# Fitting a nanobody to the helices of a LuxR-type domain

Leucines and tryptophans on exposed helices offer a binder plenty of greasy surface, but here they lie among charged and polar groups that are costly to bury without a partner. This was the problem posed to a nanobody by an HTH luxR-type domain-containing protein from Dyadobacter.

Target sequence, possibly one domain of the protein: MSENSLLTFLDNNNSWQDLAQLLRLTKREWEVVVLLSRGLGTSDIATIICVEPKSVDNYRCKIAGKLKLKGRNKLFFYCLYNRDMLEQIYRQLLSI

Starting nanobody: QVQLQQSGGGLVQAGGSLRLSCAASGRTSTTFYVGWFRQAPGKEREFVGGILIRSGSTTYADSVRGRFTISRDDAKATVYLQMNSLKPEDTAVYYCATFTVEDEEDTYEFEEIWGQGTQVTVSS

Folding the sequences together gives this model.
């Protein structure tokens, strides 16, 4: 995991607000974000975290709302595009 | 709970230097990222720069890059903003702020904490 991905994310005038949105995600929401970033869809995620697919859809709706991402596919592509940055933040959260 | 105490502002001539301090107290091990902001009269608050506490890596807004430097003293839980080559347009109230994150049973406990601000005035 390259530190450059997180530094690139932080190197803009809106980085403070963008980081705050991500830090407000719950532990369960972070699990969903990381799995989306690896290319997994709702049914695969539901199996991995042992919930019903509807529960994963609910998590995705909540995450998209918190990140102000309109549309169902917007979250998936956001997570794919930002995989390295998201995994780097999550690794730091796990080390708390 | 973390609290931030700011110090170091004042009046300085154009071309001069100042160093601002932002001292954290409380559960300082939970601090994740410290940012500096400024707000000039009649303008919106703008980001100046920030530092990732764990790595020490810094980022800066274009308007201050090369003139301002952020550093830290971990033993004192203090972050500094060294401002060099000051210009009248740097006149503003400067704020430090931090995100704190704690691991709780079902969630990460997140807080955004702001210092009270300090006035920096650069005379022409």
């Amino acid at each position: 995991m390259s530190e450059n991905s997180l530094l690139t994310f932080l190197d803009n005038n809106n980085s403070w607000q963008d980081l705050a949105q991500l830090l407000r995600l719950t532990k369960r929401e972070w699990e969903v974000v990381v799995l989306l970033s690896r290319g997994l869809g709702t049914s695969d995620i539901a199996t991995i975290i042992c919930v019903e697919p509807k529960s994963v859809d609910n998590y995705r709706c909540k995450i998209a709302g918190k990140l102000k991402l309109k549309g169902r596919n917007k979250l998936f592509f956001y997570c794919l595009y930002n995989r390295d940055m998201l995994e780097q933040i999550y690794r730091q959260l796990l080390s708390i | 709970q973390v609290q931030l105490q700011q110090s170091g502002g004042g009046l300085v001539q154009a071309g001069g230097s100042l160093r601002l301090s932002c001292a954290a107290s409380g559960r300082t091990s939970t601090t994740f990222y410290v940012g500096w902001f400024r707000q000039a009269p009649g303008k919106e608050r703008e980001f100046v720069g920030g530092i990732l506490i764990r790595s020490g890596s810094t980022t800066y807004a274009d308007s201050v890059r090369g003139r301002f430097t952020i550093s830290r003293d971990d033993a004192k839980a203090t972050v500094y903003l060294q401002m060099n080559s000051l210009k009248p347009e740097d006149t503003a109230v400067y704020y430090c702020a931090t995100f704190t994150v704690e691991d709780e049973e079902d969630t990460y406990e997140f807080e955004e904490i702001w210092g009270q601000g300090t006035q920096v005035t650069v005379s022409s």

Nothing was tested at the bench, so all structures and binding effects here were computed. Numbering runs sequentially along each chain, not by an antibody scheme.

Initially, the binder's CDR2 lay against target Leu6, Leu7 and Leu10, while CDR1 and CDR3 gathered around Trp16, Leu19 and Leu23. CDR3 also reached target Lys27 and Trp30. Each variant was made from the best design so far, the parent, and compared with it.

## Serine in place of Asp103

Serine in place of Asp103, in CDR3, was predicted to improve binding. A salt bridge to target Lys27 became a hydrogen bond, and packing on target Ile96 remained. A small neutral group may have been cheaper to strip of water beside that isoleucine. This variant became the parent.

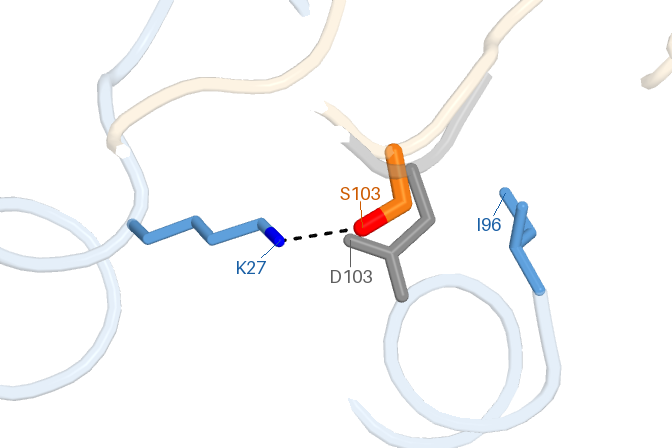
Serine (orange) in place of Asp103 (gray), with target Lys27 and Ile96 (blue). The close-ups each come from a single predicted structure, whose polar contacts are dashed; the text counts only contacts that most of the models share.

## Lysine in place of Arg54

Lysine in place of Arg54, in CDR2, was predicted to be neutral. Either basic side chain could hydrogen-bond to target Ser95. Binder Phe32 lost contact with target Leu19, and binder Val101 with target Leu93, at no evident cost. The parent stayed.

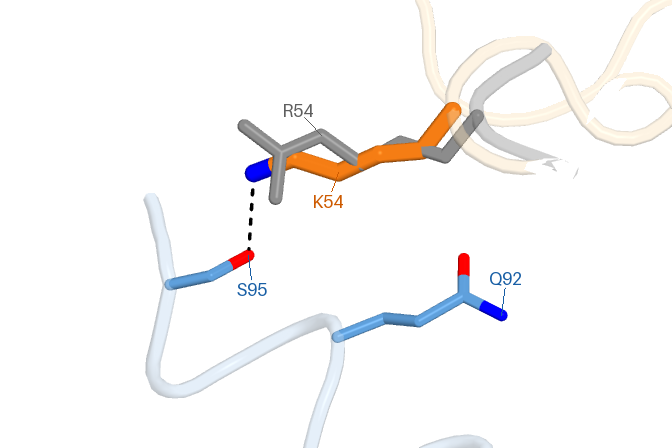
Lysine in place of Arg54, with target Gln92 and Ser95.

## Glycine in place of Asp106

The calculation strongly disfavored glycine in place of Asp106, and it was dropped. The aspartate's backbone had hydrogen-bonded to the backbone of target Lys27. Glycine may have loosened this part of CDR3, but the variant had no reliable pose from which to judge.

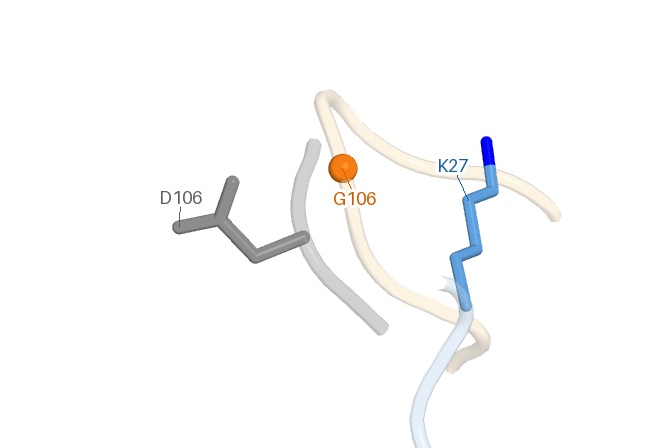
Glycine in place of Asp106, with target Lys27.

## Valine in place of Phe110

With valine in place of Phe110, in CDR3, the modelled interaction got stronger. The ring had touched target Ala20, Leu23 and Arg24, whereas valine kept only Leu23, which binder Phe32 no longer touched. Lost contacts do not explain a gain, though the ring may have been too bulky. Valine was carried forward.

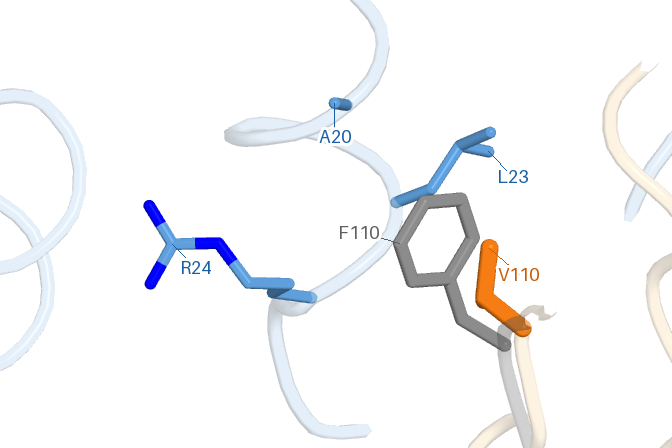
Valine in place of Phe110, with target Ala20, Leu23 and Arg24.

## Lysine in place of Arg54 and leucine in place of Phe99

Together, lysine in place of Arg54 and leucine in place of Phe99 were predicted to be beneficial. Lysine kept arginine's contacts with target Gln92 and Ser95. Leucine, in CDR3, covered target Trp16, Leu19, Ala20 and Leu23 as the ring had, and binder Phe32 regained Leu23. Lysine's earlier neutrality hinted at a better fit for leucine, but neither was tested alone on this parent. Both were kept.

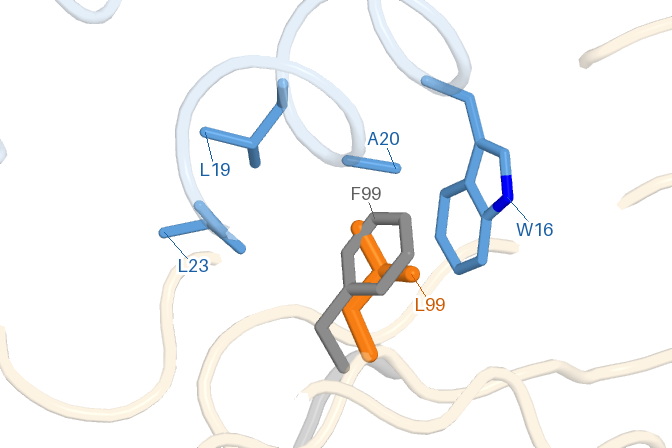
Leucine in place of Phe99, with target Trp16, Leu19, Ala20 and Leu23.

## Leucine in place of Tyr108

Leucine in place of Tyr108, in CDR3, was predicted to impair binding severely. It still touched target Lys27 and Leu93 but lost Trp30, and binder Thr59 lost its hydrogen bond to target Asp11. A branched side chain probably filled this space less well than a flat ring. Tyrosine stayed.

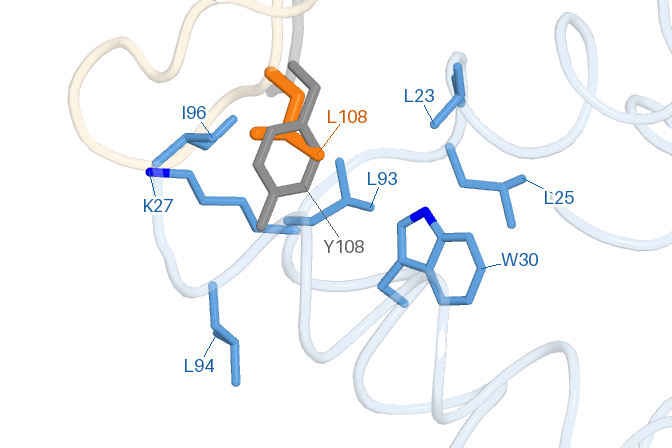
Leucine in place of Tyr108, with target residues including Lys27, Trp30 and Leu93.

## Phenylalanine in place of Leu52 and Tyr108

Phenylalanine in place of both Leu52 and Tyr108 left the modelled interaction about the same. In CDR2, Phe52 kept target Leu10 and traded Leu6 for Leu19, Ile89 and Gln92. Binder Phe108 held target Lys27 and Leu93 but not Trp30, so the ring may have mattered more than that contact, unless one mutation offset the other. Neither was kept.

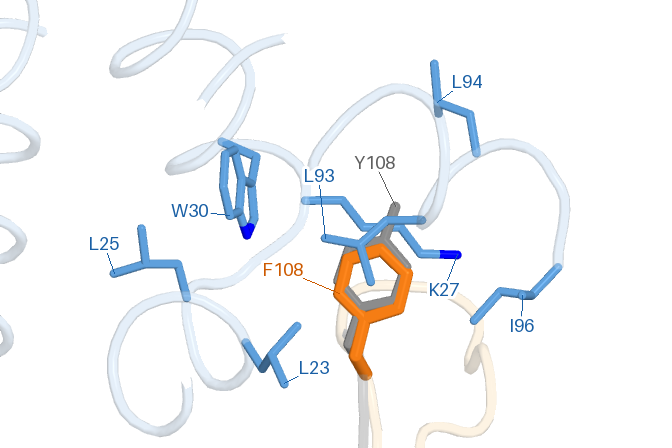
Phenylalanine in place of Tyr108, with target residues including Lys27, Trp30 and Leu93.

## Tyrosine in place of Thr59 and valine in place of Ser103

Tyrosine in place of Thr59, paired with valine in place of Ser103, was strongly disfavored by the calculation. In CDR2, tyrosine exchanged a hydrogen bond to target Asp11 for one to Gln88 and spread over Leu6, Leu7 and Leu10, while binder Leu52 lost Leu6 and Leu10. Valine kept target Ile96 but could not hydrogen-bond to Lys27. Either mutation could have been responsible, and both were discarded.

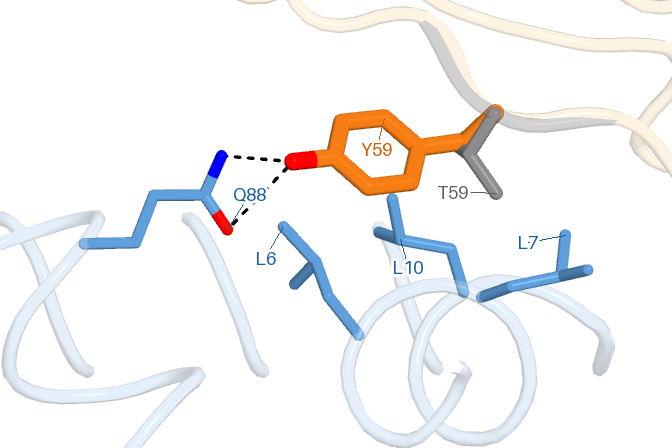
Tyrosine in place of Thr59, with target Leu6, Leu7, Leu10 and Gln88 and the old binder overlaid on the new pose.

## Glycine in place of Thr107

The modelled interaction got weaker with glycine in place of Thr107, in CDR3. Threonine had rested on target Thr26, whereas glycine only grazed Thr26 and Lys27. Lost packing or a floppier loop could account for this. The parent stayed.

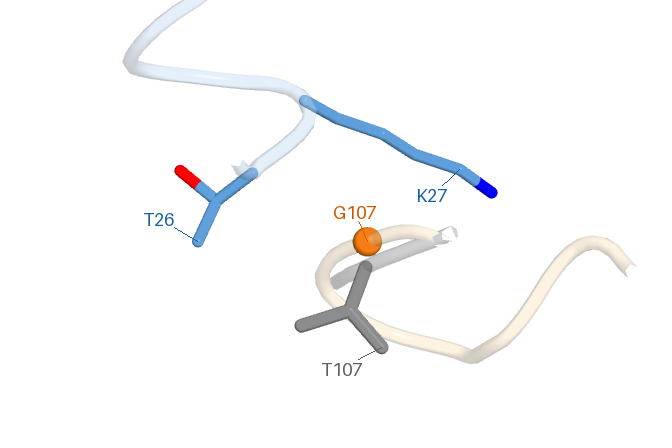
Glycine in place of Thr107, with target Thr26 and Lys27.

## Glycine in place of Glu104

Glycine in place of Glu104, also in CDR3, was predicted to be neutral and was not kept. The hydrogen bond from this residue's backbone to target Lys27 survived, suggesting that the acidic side chain had contributed little.

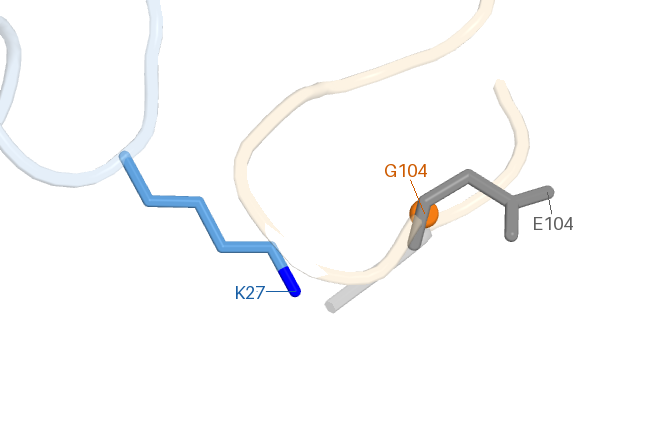
Glycine in place of Glu104, with target Lys27.

## Lysine in place of Ser103

Lysine in place of Ser103 was predicted to be deleterious. It packed on target Lys27 and Ile96 but lost serine's hydrogen bond, and it probably brought like charges together. A new bond from the backbone of binder Glu105 to target Lys27 did not compensate. Serine stayed.

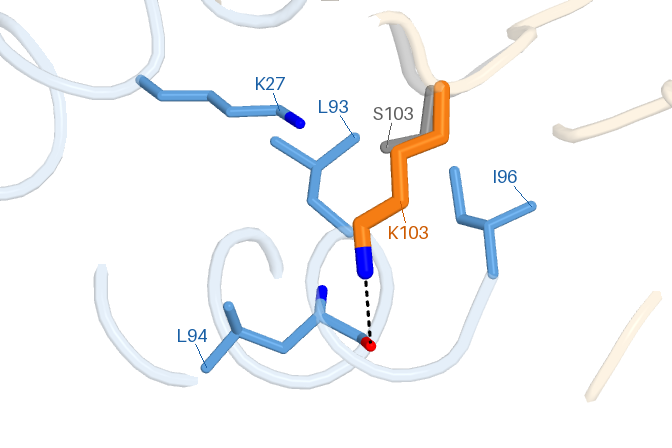
Lysine in place of Ser103, with target Lys27, Leu93, Leu94 and Ile96.

## Valine in place of Thr31

The calculation was indifferent to valine in place of Thr31, in CDR1. Neither residue touched the target consistently, so swapping a hydroxyl for a methyl presumably had little to act on. The parent was unchanged.

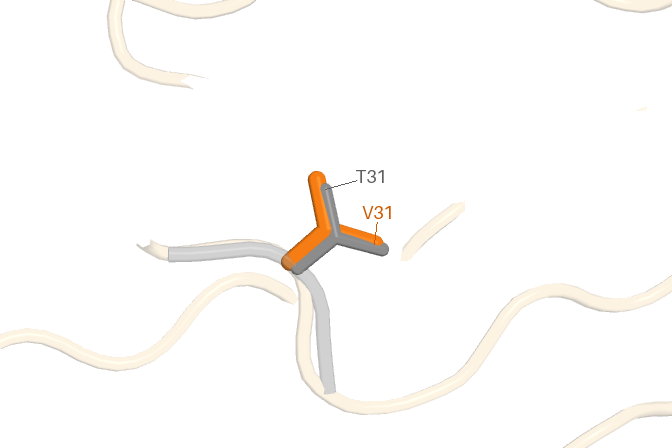
Valine in place of Thr31, with no target residue near enough to draw.

## Tryptophan in place of Glu112

Tryptophan in place of Glu112, in CDR3, was predicted to impair binding. Glutamate had both packed on target Trp16 and hydrogen-bonded to it, while tryptophan only packed. The pose shifted, with binder Phe32 moving toward target Ile89, Gln92 and Leu93, and binder Tyr33 and Leu52 losing target Leu10 and Leu6, respectively. Both the bulk and the lost bond may have mattered. Glutamate stayed.

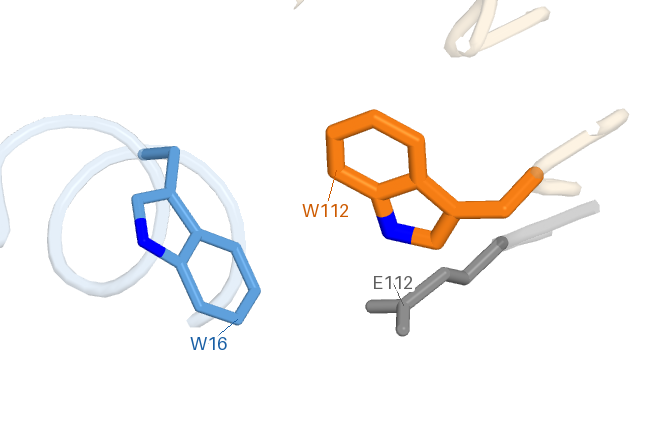
Tryptophan in place of Glu112, with target Trp16.

## Methionine in place of Tyr108

The calculation disfavored methionine in place of Tyr108. It kept target Lys27 but lost Trp30 and Leu93, and the backbone bond between binder Asp106 and target Lys27 disappeared. This again suggested that a ring helped to seat the loop, although the contacts did not explain why leucine had fared worse still. Methionine was dropped.

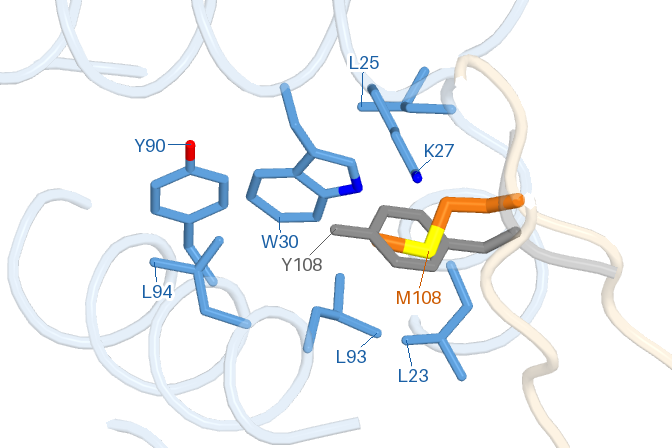
Methionine in place of Tyr108, with target residues including Lys27, Trp30 and Leu93.

## Methionine in place of Phe32

Methionine in place of Phe32, in CDR1, made little predicted difference. It kept target Gln92 but gave up Leu19 and Leu23. Binder Tyr33 perhaps compensated, leaving target Leu10 to reach Leu6 and Leu23 and hydrogen-bond to Gln92. The parent stayed.

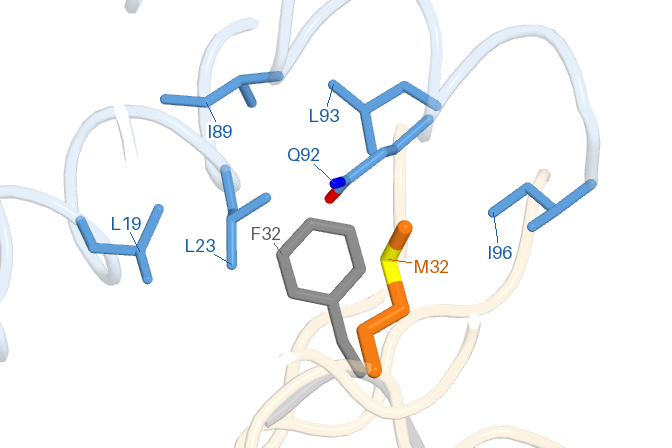
Methionine in place of Phe32, with target residues including Leu19, Leu23 and Gln92.

## Glutamine in place of Asp106

Glutamine in place of Asp106 was predicted to be neutral and was not kept. The backbone bond to target Lys27 persisted. Set beside the glycine variant, this suggested that the position needed some side chain to restrain the loop, but no negative charge.

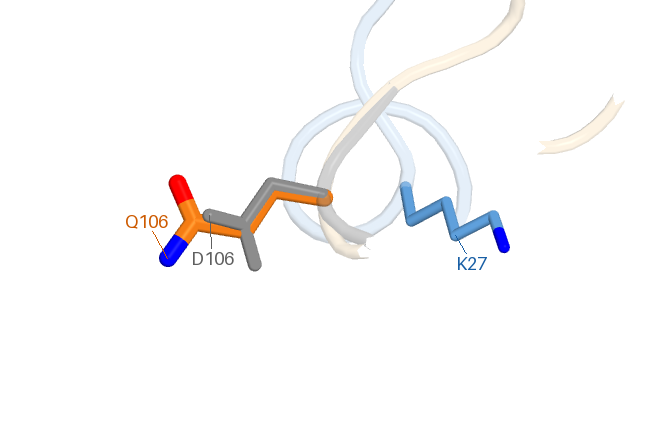
Glutamine in place of Asp106, with target Lys27.

## Glutamine in place of Thr107

With glutamine in place of Thr107, the modelled interaction was essentially unchanged. Unlike glycine, glutamine still packed on target Thr26, so having a side chain seemed to matter more than its exact shape. Threonine stayed.

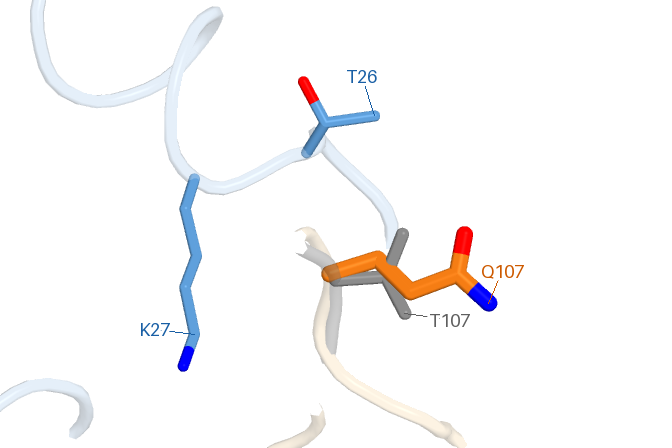
Glutamine in place of Thr107, with target Thr26 and Lys27.

## What this target wants from a binder

The best design carried Lys54, Leu99, Ser103 and Val110. The calculation favored it by a wide margin over the start, and its interface was modelled with confidence.

Final nanobody: QVQLQQSGGGLVQAGGSLRLSCAASGRTSTTFYVGWFRQAPGKEREFVGGILIKSGSTTYADSVRGRFTISRDDAKATVYLQMNSLKPEDTAVYYCATLTVESEEDTYEVEEIWGQGTQVTVSS

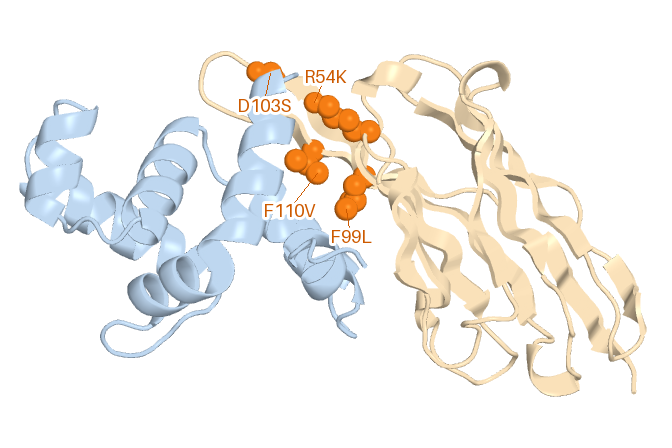
The final complex, with the target pale blue, the binder pale orange and the mutated side chains as orange spheres.

The predictions favored hydrophobic cover over target Leu10, Trp16, Leu19 and Leu23, supplied by binder Phe32, Tyr33, Phe37, Leu52, Leu99, Val101 and Val110. More bulk was not necessarily helpful: valine was preferred to phenylalanine at 110, and leucine sufficed at 99.

Around target Thr26 and Lys27, they favored a small neutral hydrogen-bonding residue at binder position 103, an aromatic ring at 108, and side chains at 106 and 107, where glutamine also served. Elsewhere, the favored design paired binder Glu112 with target Trp16, binder Thr59 and Arg65 with target Asp11, and a basic residue at 54 with target Ser95. Binder positions 31, 32 and 104 tolerated the mutations tried.

The calculation argued against glycine at 106 or 107, lysine at 103, leucine or methionine at 108, tryptophan at 112, and the combination of Tyr59 with Val103.